# Editing a minibinder against an ABC-type transport auxiliary lipoprotein

The target was an ABC-type transport auxiliary lipoprotein component domain-containing protein from Pseudomonadota.

Target sequence: MLNKKYKTPSFALFPRRTISRLTLLSMLIGLTACSSSPTPNYYTLTPKITPLISATNIRMIEVLPVGLPDRLNRIPMVLQEISGKSNVLDNERWTSILASELRDGLSAGLQQKLGAVDRYNSGVRGSGVSYRIATDFSHFDIVDQPSTNLLMGPIDRKIEVAVAWTIKPDNPSRALTQMNTQNLQLSCRMTFTDIVATDGNKIQAIVDASRQSLNQVINAVAASVVAVESKTKVNRPDVVCF

Starting binder sequence: DNIYERAARQLFEIYAQAADGDRRLRRRFRRLLRRFLRELRRRRRRGASEEDLDRLFFAFVQRIYEAGQRWANQ

Computed backbone of the complex, before any changes:
Amino acid sequence: MLNKKYKTPSFALFPRRTISRLTLLSMLIGLTACSSSPTPNYYTLTPKITPLISATNIRMIEVLPVGLPDRLNRIPMVLQEISGKSNVLDNERWTSILASELRDGLSAGLQQKLGAVDRYNSGVRGSGVSYRIATDFSHFDIVDQPSTNLLMGPIDRKIEVAVAWTIKPDNPSRALTQMNTQNLQLSCRMTFTDIVATDGNKIQAIVDASRQSLNQVINAVAASVVAVESKTKVNRPDVVCF
Amino acid sequence: DNIYERAARQLFEIYAQAADGDRRLRRRFRRLLRRFLRELRRRRRRGASEEDLDRLFFAFVQRIYEAGQRWANQ
């Protein structure tokens, strides 16, 4: 017979000296609190495969390590306020140090857009011209300014990018084209912002905007490679070359 | 490591990561890599020239590129 009244006394885990049971419960609660650190989330800037088709021959590129200010070059995401305050997120992270994410994303995007192979770290030469690409970001900032003025509305969250790059044609050691390889180096820069969507998940919106920002750089750098190859000017209003 | 093996693994990692969320495409890239590495090692044991290994490598690159393009066009 399961009587609630009898069942309650059957839990005689409350002896007359019950203070020790409350102390044990308090210790158990403290132990669980100490072990409850959240698992970090990791995100990549490597773009998804997109169709950009026209190449009949595989190009050779070499995407050098990307320059990035030390303040940004870390695994945790850094959110900047206009005041100069930085919020380093403990649990929202890139899959690698940000300069490496940018280099790998740039390489992946350029290989797809140009129909190219990146020879970085492998030493594969191929038989054609190789384009050496040096890229320096002075800004790749996630600006996240909390609104403090209802009349002005919320300040939009954005990615601010300032980047410069050089394209240098390089003579393959196994080609017969040495005498026609004195192409000039091209140096370019661009500055832009991308709006981060304010609906939905904040961090995913930041990642999506960061990928879109990197994709704009990929497109500009790819156009620069084609311009060097064709000995033409870069025809993009947002890019300045010399 | 052999330069062609390093280059092929780097290319695979980039394309496999770019194929995030598509298990079949990643498996196809992995099969292409495995086939290339077997043939690369076989030809190196036979003393194949660097020119022969270049041709083998760029044929592998072309197959990776074509697989990615077919997927993107679906």

All structures and binding effects described here were predicted by computation rather than measured.

## Round 1: Phe57→Tyr and Phe58→Met

In binder helix 3, Phe57 lay against target Val117 and Val124, and Phe58 against target Ile58, Met60, Val124 and Gly126. Predicted affinity was compromised, so the starting design remained the reference, the best design so far and the basis for the next edit.

The variant could not be placed reliably on the target. Adding a hydroxyl and removing a ring may have disturbed the fit to this greasy patch.

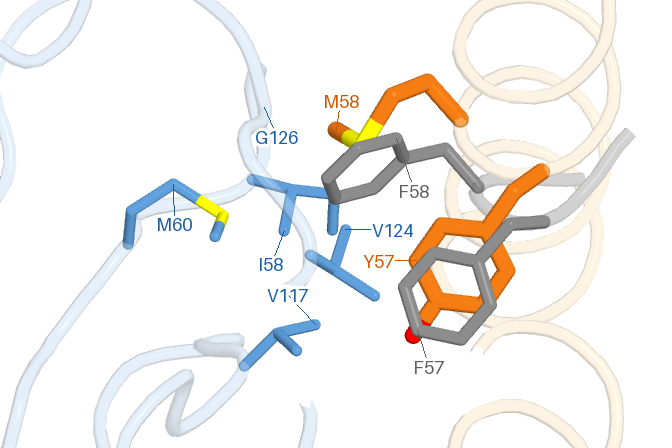
Phe57→Tyr and Phe58→Met, with old side chains gray, new ones orange, and target Ile58, Met60, Val117 and Val124 blue. Only one of the repeated predictions is pictured each time, with dashes for its possible hydrogen bonds; the discussion ignores those that don't recur across predictions.

## Round 2: Leu25→Lys and Phe58→Pro

Binder Leu25, in helix 2, only grazed target Ile49, whereas Phe58 covered the patch around target Met60. The predictions pointed to a large loss in affinity, and both edits were dropped.

No dependable binding arrangement emerged. Proline lacks both the ring and a backbone hydrogen-bond donor, so it plausibly distorted helix 3, though the lysine may have contributed.

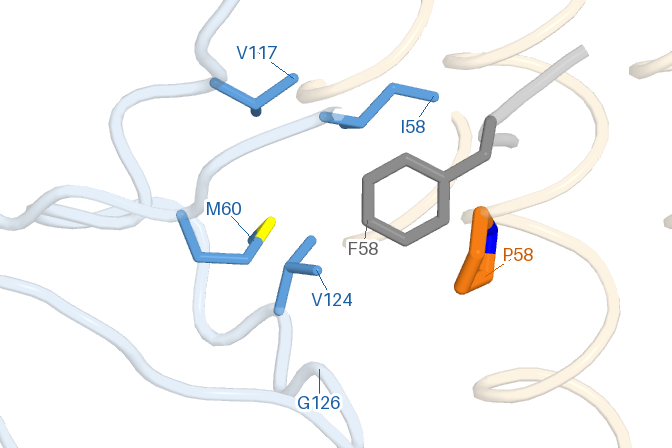
Phe58→Pro beside target Ile58, Met60, Val117 and Val124.

## Round 3: Leu11→Tyr

Leu11, in binder helix 1, made only glancing contact with target Gln111. The model said tyrosine greatly strengthened the interface, and this variant became the reference.

Tyr11 rested on target Val117. Elsewhere, binder Ile14 gained contact with target Gln112, Phe58 reached target Val117, and Tyr65 hydrogen-bonded to the backbone of target Ile53. The larger ring probably filled a gap and helped both helices settle.

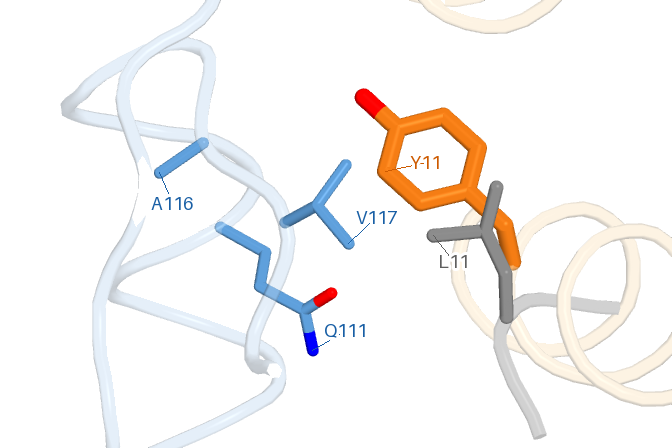
Leu11→Tyr near target Gln111, Ala116 and Val117.

## Round 4: Phe29→Ile and Glu50→Val

Binder Phe29, in helix 2, had no lasting target contact in the reference, and Glu50, in helix 3, merely brushed target Arg125. The variant was predicted to bind about as well as the reference, which was retained.

Neither new side chain engaged the target steadily, suggesting that these positions contributed little.

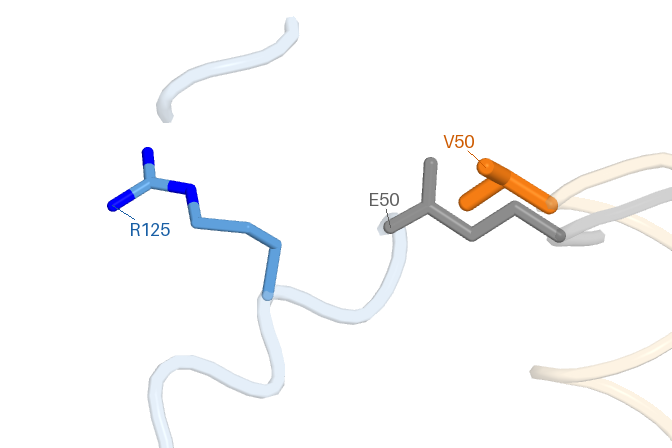
Glu50→Val near target Arg125.

## Round 5: Gln62→Thr

Gln62, in binder helix 3, leaned on target Ile58. Computed affinity fell, and the edit was discarded.

Thr62 scarcely reached that isoleucine. Its short, branched side chain probably could not span the distance that glutamine had covered.

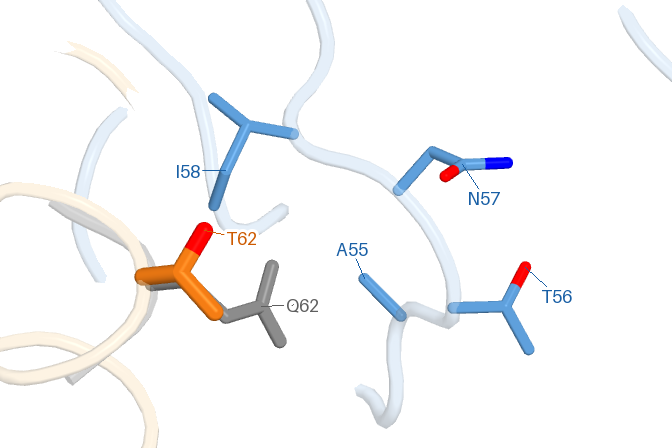
Gln62→Thr beside target Ala55, Thr56, Asn57 and Ile58.

## Round 6: Val61→Trp and Tyr65→Leu

In binder helix 3, Val61 contacted target Ile58 and Val117. Tyr65 covered target Ala55, Ile58 and Gly115 and hydrogen-bonded to the Ile53 backbone. The modelling indicated a large loss in affinity, leaving the reference in place.

The complex had no trustworthy predicted geometry. Tryptophan may have overfilled the valine's space while leucine gave up a flat packing surface, but the two effects could not be separated.

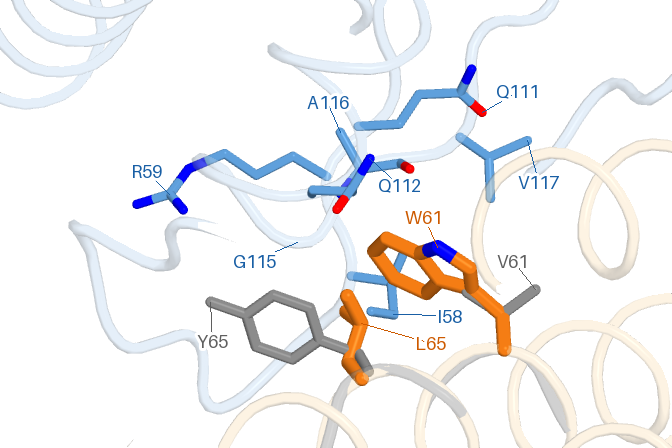
Val61→Trp and Tyr65→Leu, laid onto the earlier design's pose, near target Ile58, Gly115 and Val117.

## Round 7: Tyr15→Phe and Gln69→Glu

Binder Tyr15, in helix 1, touched target Ile49 and Gln112, while Gln69, in helix 3, skimmed target Ile53 and Ser54. According to the model, the pair strengthened the interface, and both edits entered the reference.

Phe15 kept only the contact with target Gln112, and Glu69 sat against target Ser54 and hydrogen-bonded to it. A carboxylate is a good hydrogen-bond acceptor, which may explain the gain, although neither edit was tested alone.

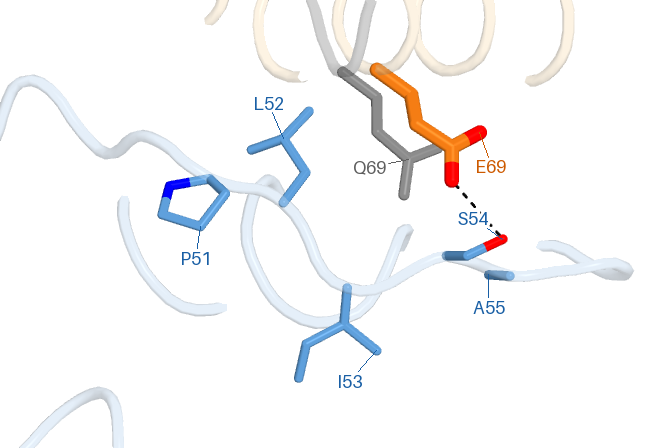
Gln69→Glu beside target Leu52, Ile53 and Ser54.

## Round 8: Phe57→Tyr and Tyr65→Arg

Binder Phe57 touched target Val117 and Val124. Tyr65 lay across target Leu52, Ala55, Ile58 and Gly115, still bonded to the Ile53 backbone. Set against the reference, the variant was a far weaker predicted binder and was dropped.

Tyr57 kept both valine contacts. Arg65 met target Ile53, Ile58 and Gly115 without the hydrogen bond, and binder Gln62 and Glu69 lost their packing against target Ile58 and Ser54, respectively. A flexible, charged side chain probably suited this largely nonpolar site poorly, though Tyr57 may have shared the blame.

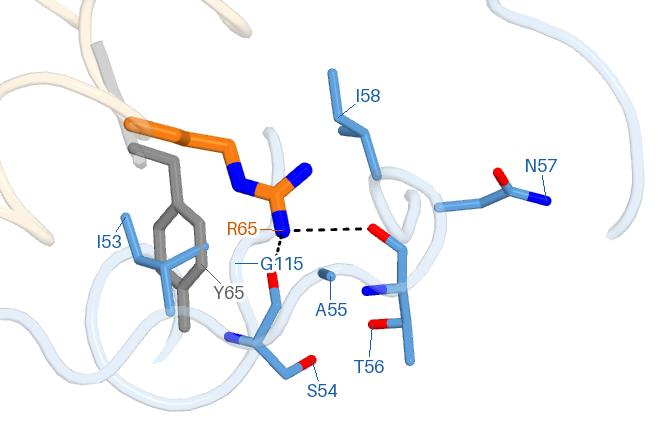
Tyr65→Arg among target Ile53, Ala55, Ile58 and Gly115.

## Round 9: Tyr11→Arg and Asp20→Ser

Binder Tyr11 rested on target Val117, and Asp20, in a binder loop, formed a salt bridge with target Lys48. Predicted affinity was severely compromised, so the reference stood.

The model found no convincing placement. Putting a charge beside the valine, removing the salt bridge, or both could have been responsible.

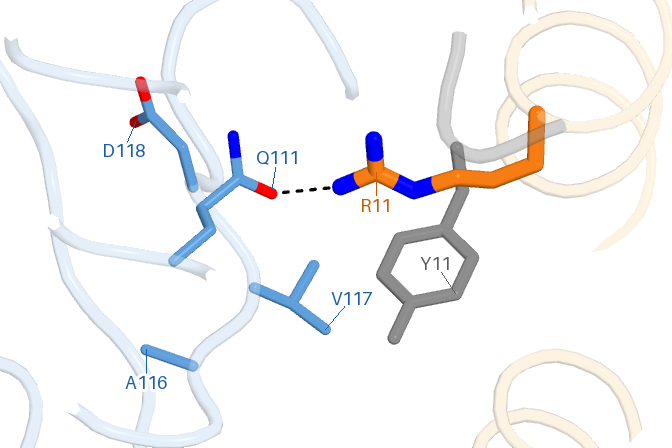
Tyr11→Arg near target Gln111, Val117 and Asp118.

## Round 10: Arg6→Ser and Phe58→Met

Arg6, in binder helix 1, grazed target Ser122, while Phe58 spanned target Ile58, Met60, Val117, Val124 and Gly126. The predictions suggested no real difference in affinity, and neither edit was kept.

Ser6 made no stable contact, and Met58 retained only target Ile58 and Met60. Another hydrophobic side chain apparently sufficed here. That cast suspicion on Phe57→Tyr in round 1, although the surrounding design had since changed.

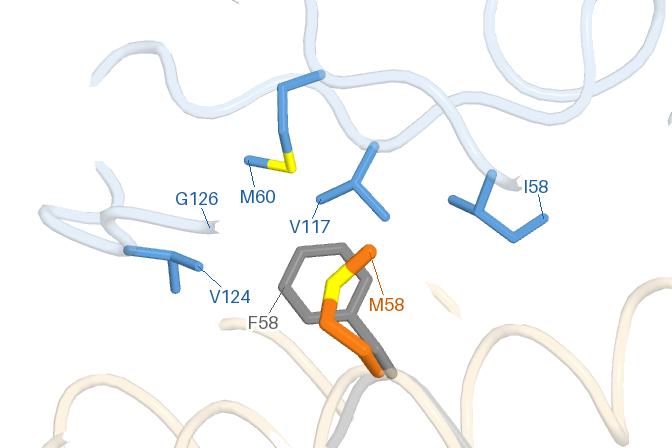
Phe58→Met beside target Ile58, Met60, Val117 and Val124.

## Round 11: Ile3→Lys

Ile3, early in binder helix 1, lightly touched target Ser122, Gly123 and Val124. The model said lysine left the interface about as strong as before, and the reference stayed.

Lys3 lay against target Gly123 and hydrogen-bonded to its backbone. Such a bond at the rim may gain little because water competes for the same groups.

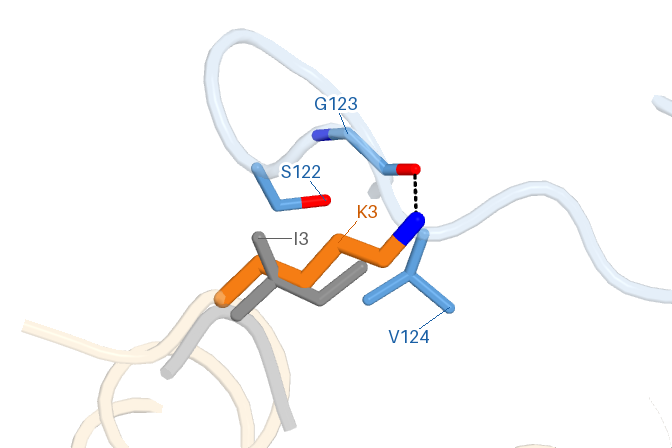
Ile3→Lys near target Ser122, Gly123 and Val124.

## Round 12: Phe15→Lys and Ala18→His

In binder helix 1, Phe15 pressed against target Gln112, and Ala18 just reached target Lys48 and Gln112. The variant was computed to be a much weaker binder than the reference and was rejected.

Its position on the target was uncertain. Lysine removed an aromatic surface and histidine may have crowded the alanine's space, so either could have unseated the helix.

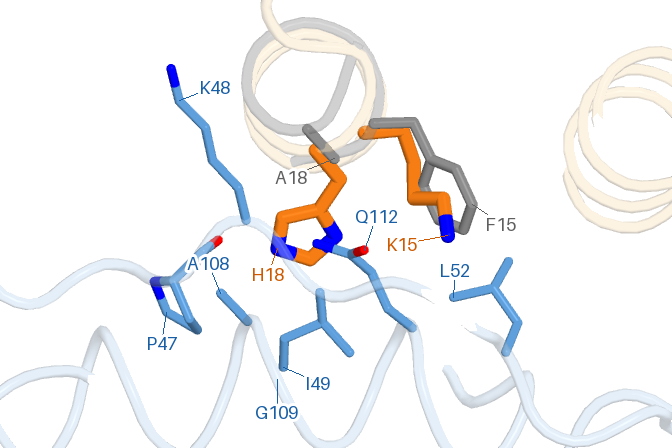
Phe15→Lys and Ala18→His, laid onto the earlier design's pose, near target Lys48, Ile49 and Gln112.

## Round 13: Ile14→Val and Tyr65→Phe

Ile14, in binder helix 1, contacted Ala108, Gln111 and Gln112 on a target helix. Binder Tyr65 covered target Leu52, Ala55, Ile58 and Gly115 and bonded to the Ile53 backbone. Predicted affinity improved greatly, making this the new reference.

Both new residues kept their packing partners, although the hydrogen bond disappeared. Binder Trp71, Ala72 and Asn73 gained contacts with target Lys48, Leu52 and Pro51, respectively. One or both trimmed side chains may have let the end of helix 3 settle closer.

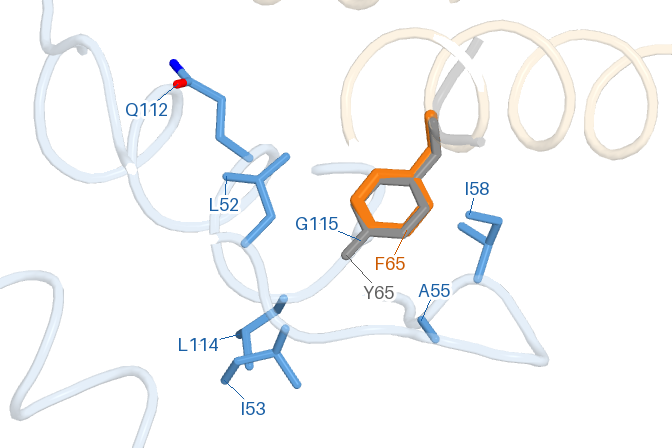
Tyr65→Phe among target Leu52, Ala55, Ile58 and Gly115.

## Round 14: Phe65→Trp and Glu69→Gln

Binder Phe65 occupied that same site, while Glu69 touched target Leu52 and Ser54 and hydrogen-bonded to the serine. The computed result was a large loss in affinity, and both edits were set aside.

Trp65 kept the ring's partners, but Gln69 held only target Leu52. Binder Trp71 shifted from target Lys48 to Ile49, and Asn73 lost both its contact with target Pro51 and its hydrogen bond to the Leu52 backbone. The bulkier ring, the lost serine bond or both probably displaced the helix end.

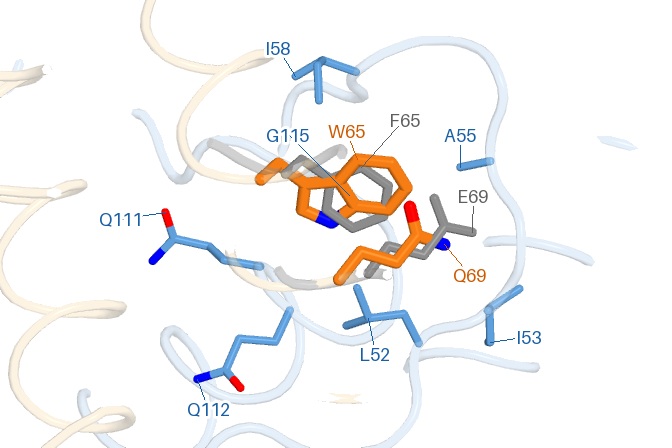
Phe65→Trp and Glu69→Gln near target Leu52, Ala55, Ile58 and Gly115.

## Round 15: Val61→Ala and Gln62→Arg

Binder Val61 and Gln62 both touched target Ile58, and Val61 also met target Val117. In the model, the pair left interface strength essentially intact, and the reference was unchanged.

Ala61 kept only the isoleucine contact. Arg62 also kept it and added a hydrogen bond to the backbone of target Thr56, perhaps offsetting the lost packing.

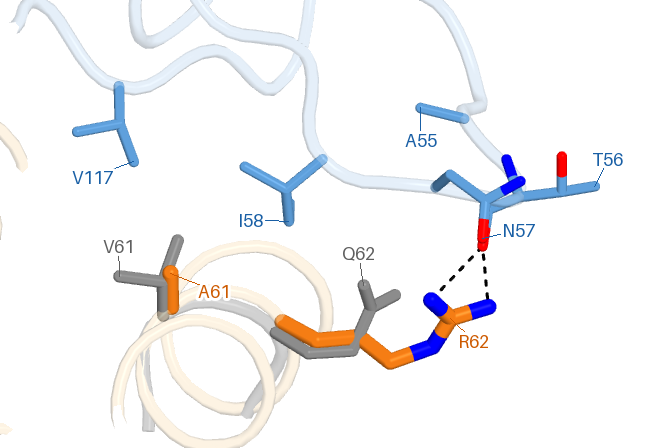
Val61→Ala and Gln62→Arg near target Thr56, Ile58 and Val117.

## Round 16: Asp54→Glu and Gln62→Arg

Asp54, in binder helix 3, brushed target Val124, Gly126 and Ser127, while Gln62 leaned on target Ile58. The variant was a weaker predicted binder than the reference and was not kept.

Glu54 and Arg62 hydrogen-bonded to the backbones of target Gly126 and Thr56, respectively. This time, however, Arg62 missed target Ile58, and binder residues 71 to 73 lost their packing against target Lys48, Leu52 and Pro51. The new bonds apparently could not repay those losses.

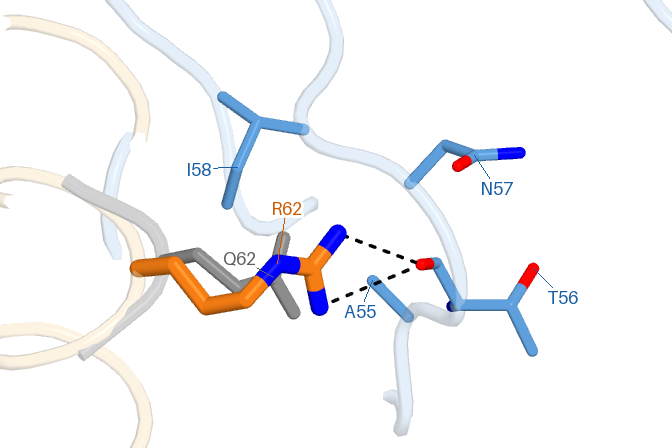
Gln62→Arg beside target Ala55, Thr56, Asn57 and Ile58.

## Round 17: Ala72→Val

Ala72, near the end of binder helix 3, sat against target Leu52. Modelled affinity dropped sharply, and alanine was retained.

Val72 met target Ile49 instead, which binder Ala18 and Trp71 now also touched. Binder Glu69 lost target Ser54, and Trp71 lost target Lys48. The branched side chain probably did not fit the alanine's space and shifted the binder along the target loop.

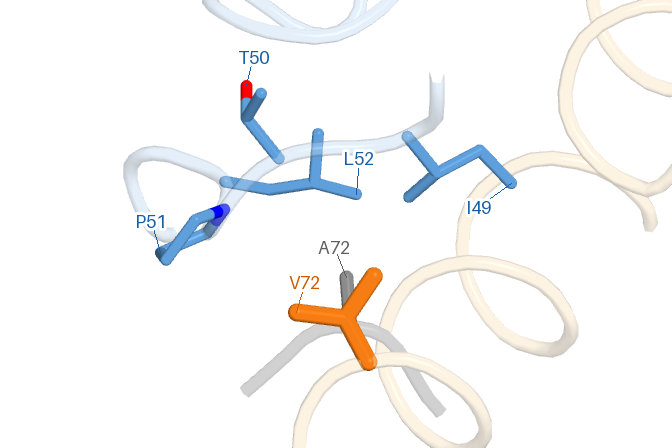
Ala72→Val near target Ile49, Pro51 and Leu52.

## The resulting design

The best design came from round 13 and carried Leu11→Tyr, Ile14→Val, Tyr15→Phe, Tyr65→Phe and Gln69→Glu. It was predicted to bind far better than the start, with a confidently modelled interface.

Final binder sequence: DNIYERAARQYFEVFAQAADGDRRLRRRFRRLLRRFLRELRRRRRRGASEEDLDRLFFAFVQRIFEAGERWANQ

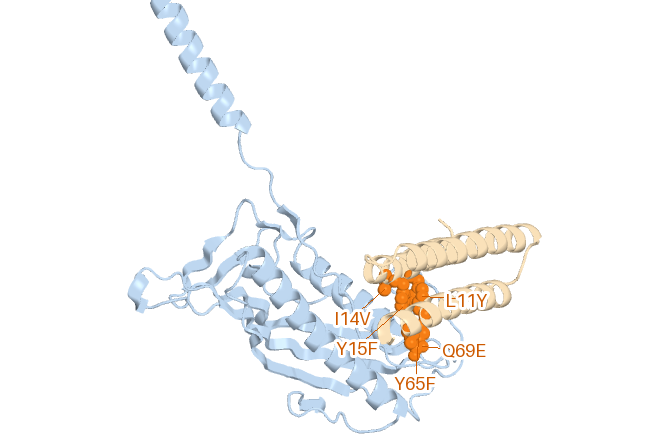
The final complex, with the target pale blue, the binder pale orange and side chains that differ from the start as orange spheres.

## What this target wants from a binder

The predictions favored a largely nonpolar face on binder helices 1 and 3. Tyrosine at position 11, against target Val117, gave the only gain traced to a single edit. Binder Phe57, Phe58 and Val61 covered target Ile58, Met60, Val117 and Val124, with methionine at 58 and alanine at 61 tolerated in paired edits. Binder Val14 and Phe15 met the target helix around Gln112.

Along the target loop from Lys48 to Ile58, the favored binder had a side chain longer than threonine at 62, phenylalanine at 65, glutamate at 69 to bond with target Ser54, and a small alanine at 72, flanked by Trp71 and Asn73.

The predictions argued directly against binder Thr62 and Val72. Paired edits also cautioned against positive charges at 11, 15 or 65, tryptophan at 61 or 65, tyrosine at 57 and proline at 58. Preserving close packing generally appeared to matter more than adding hydrogen bonds at the rim.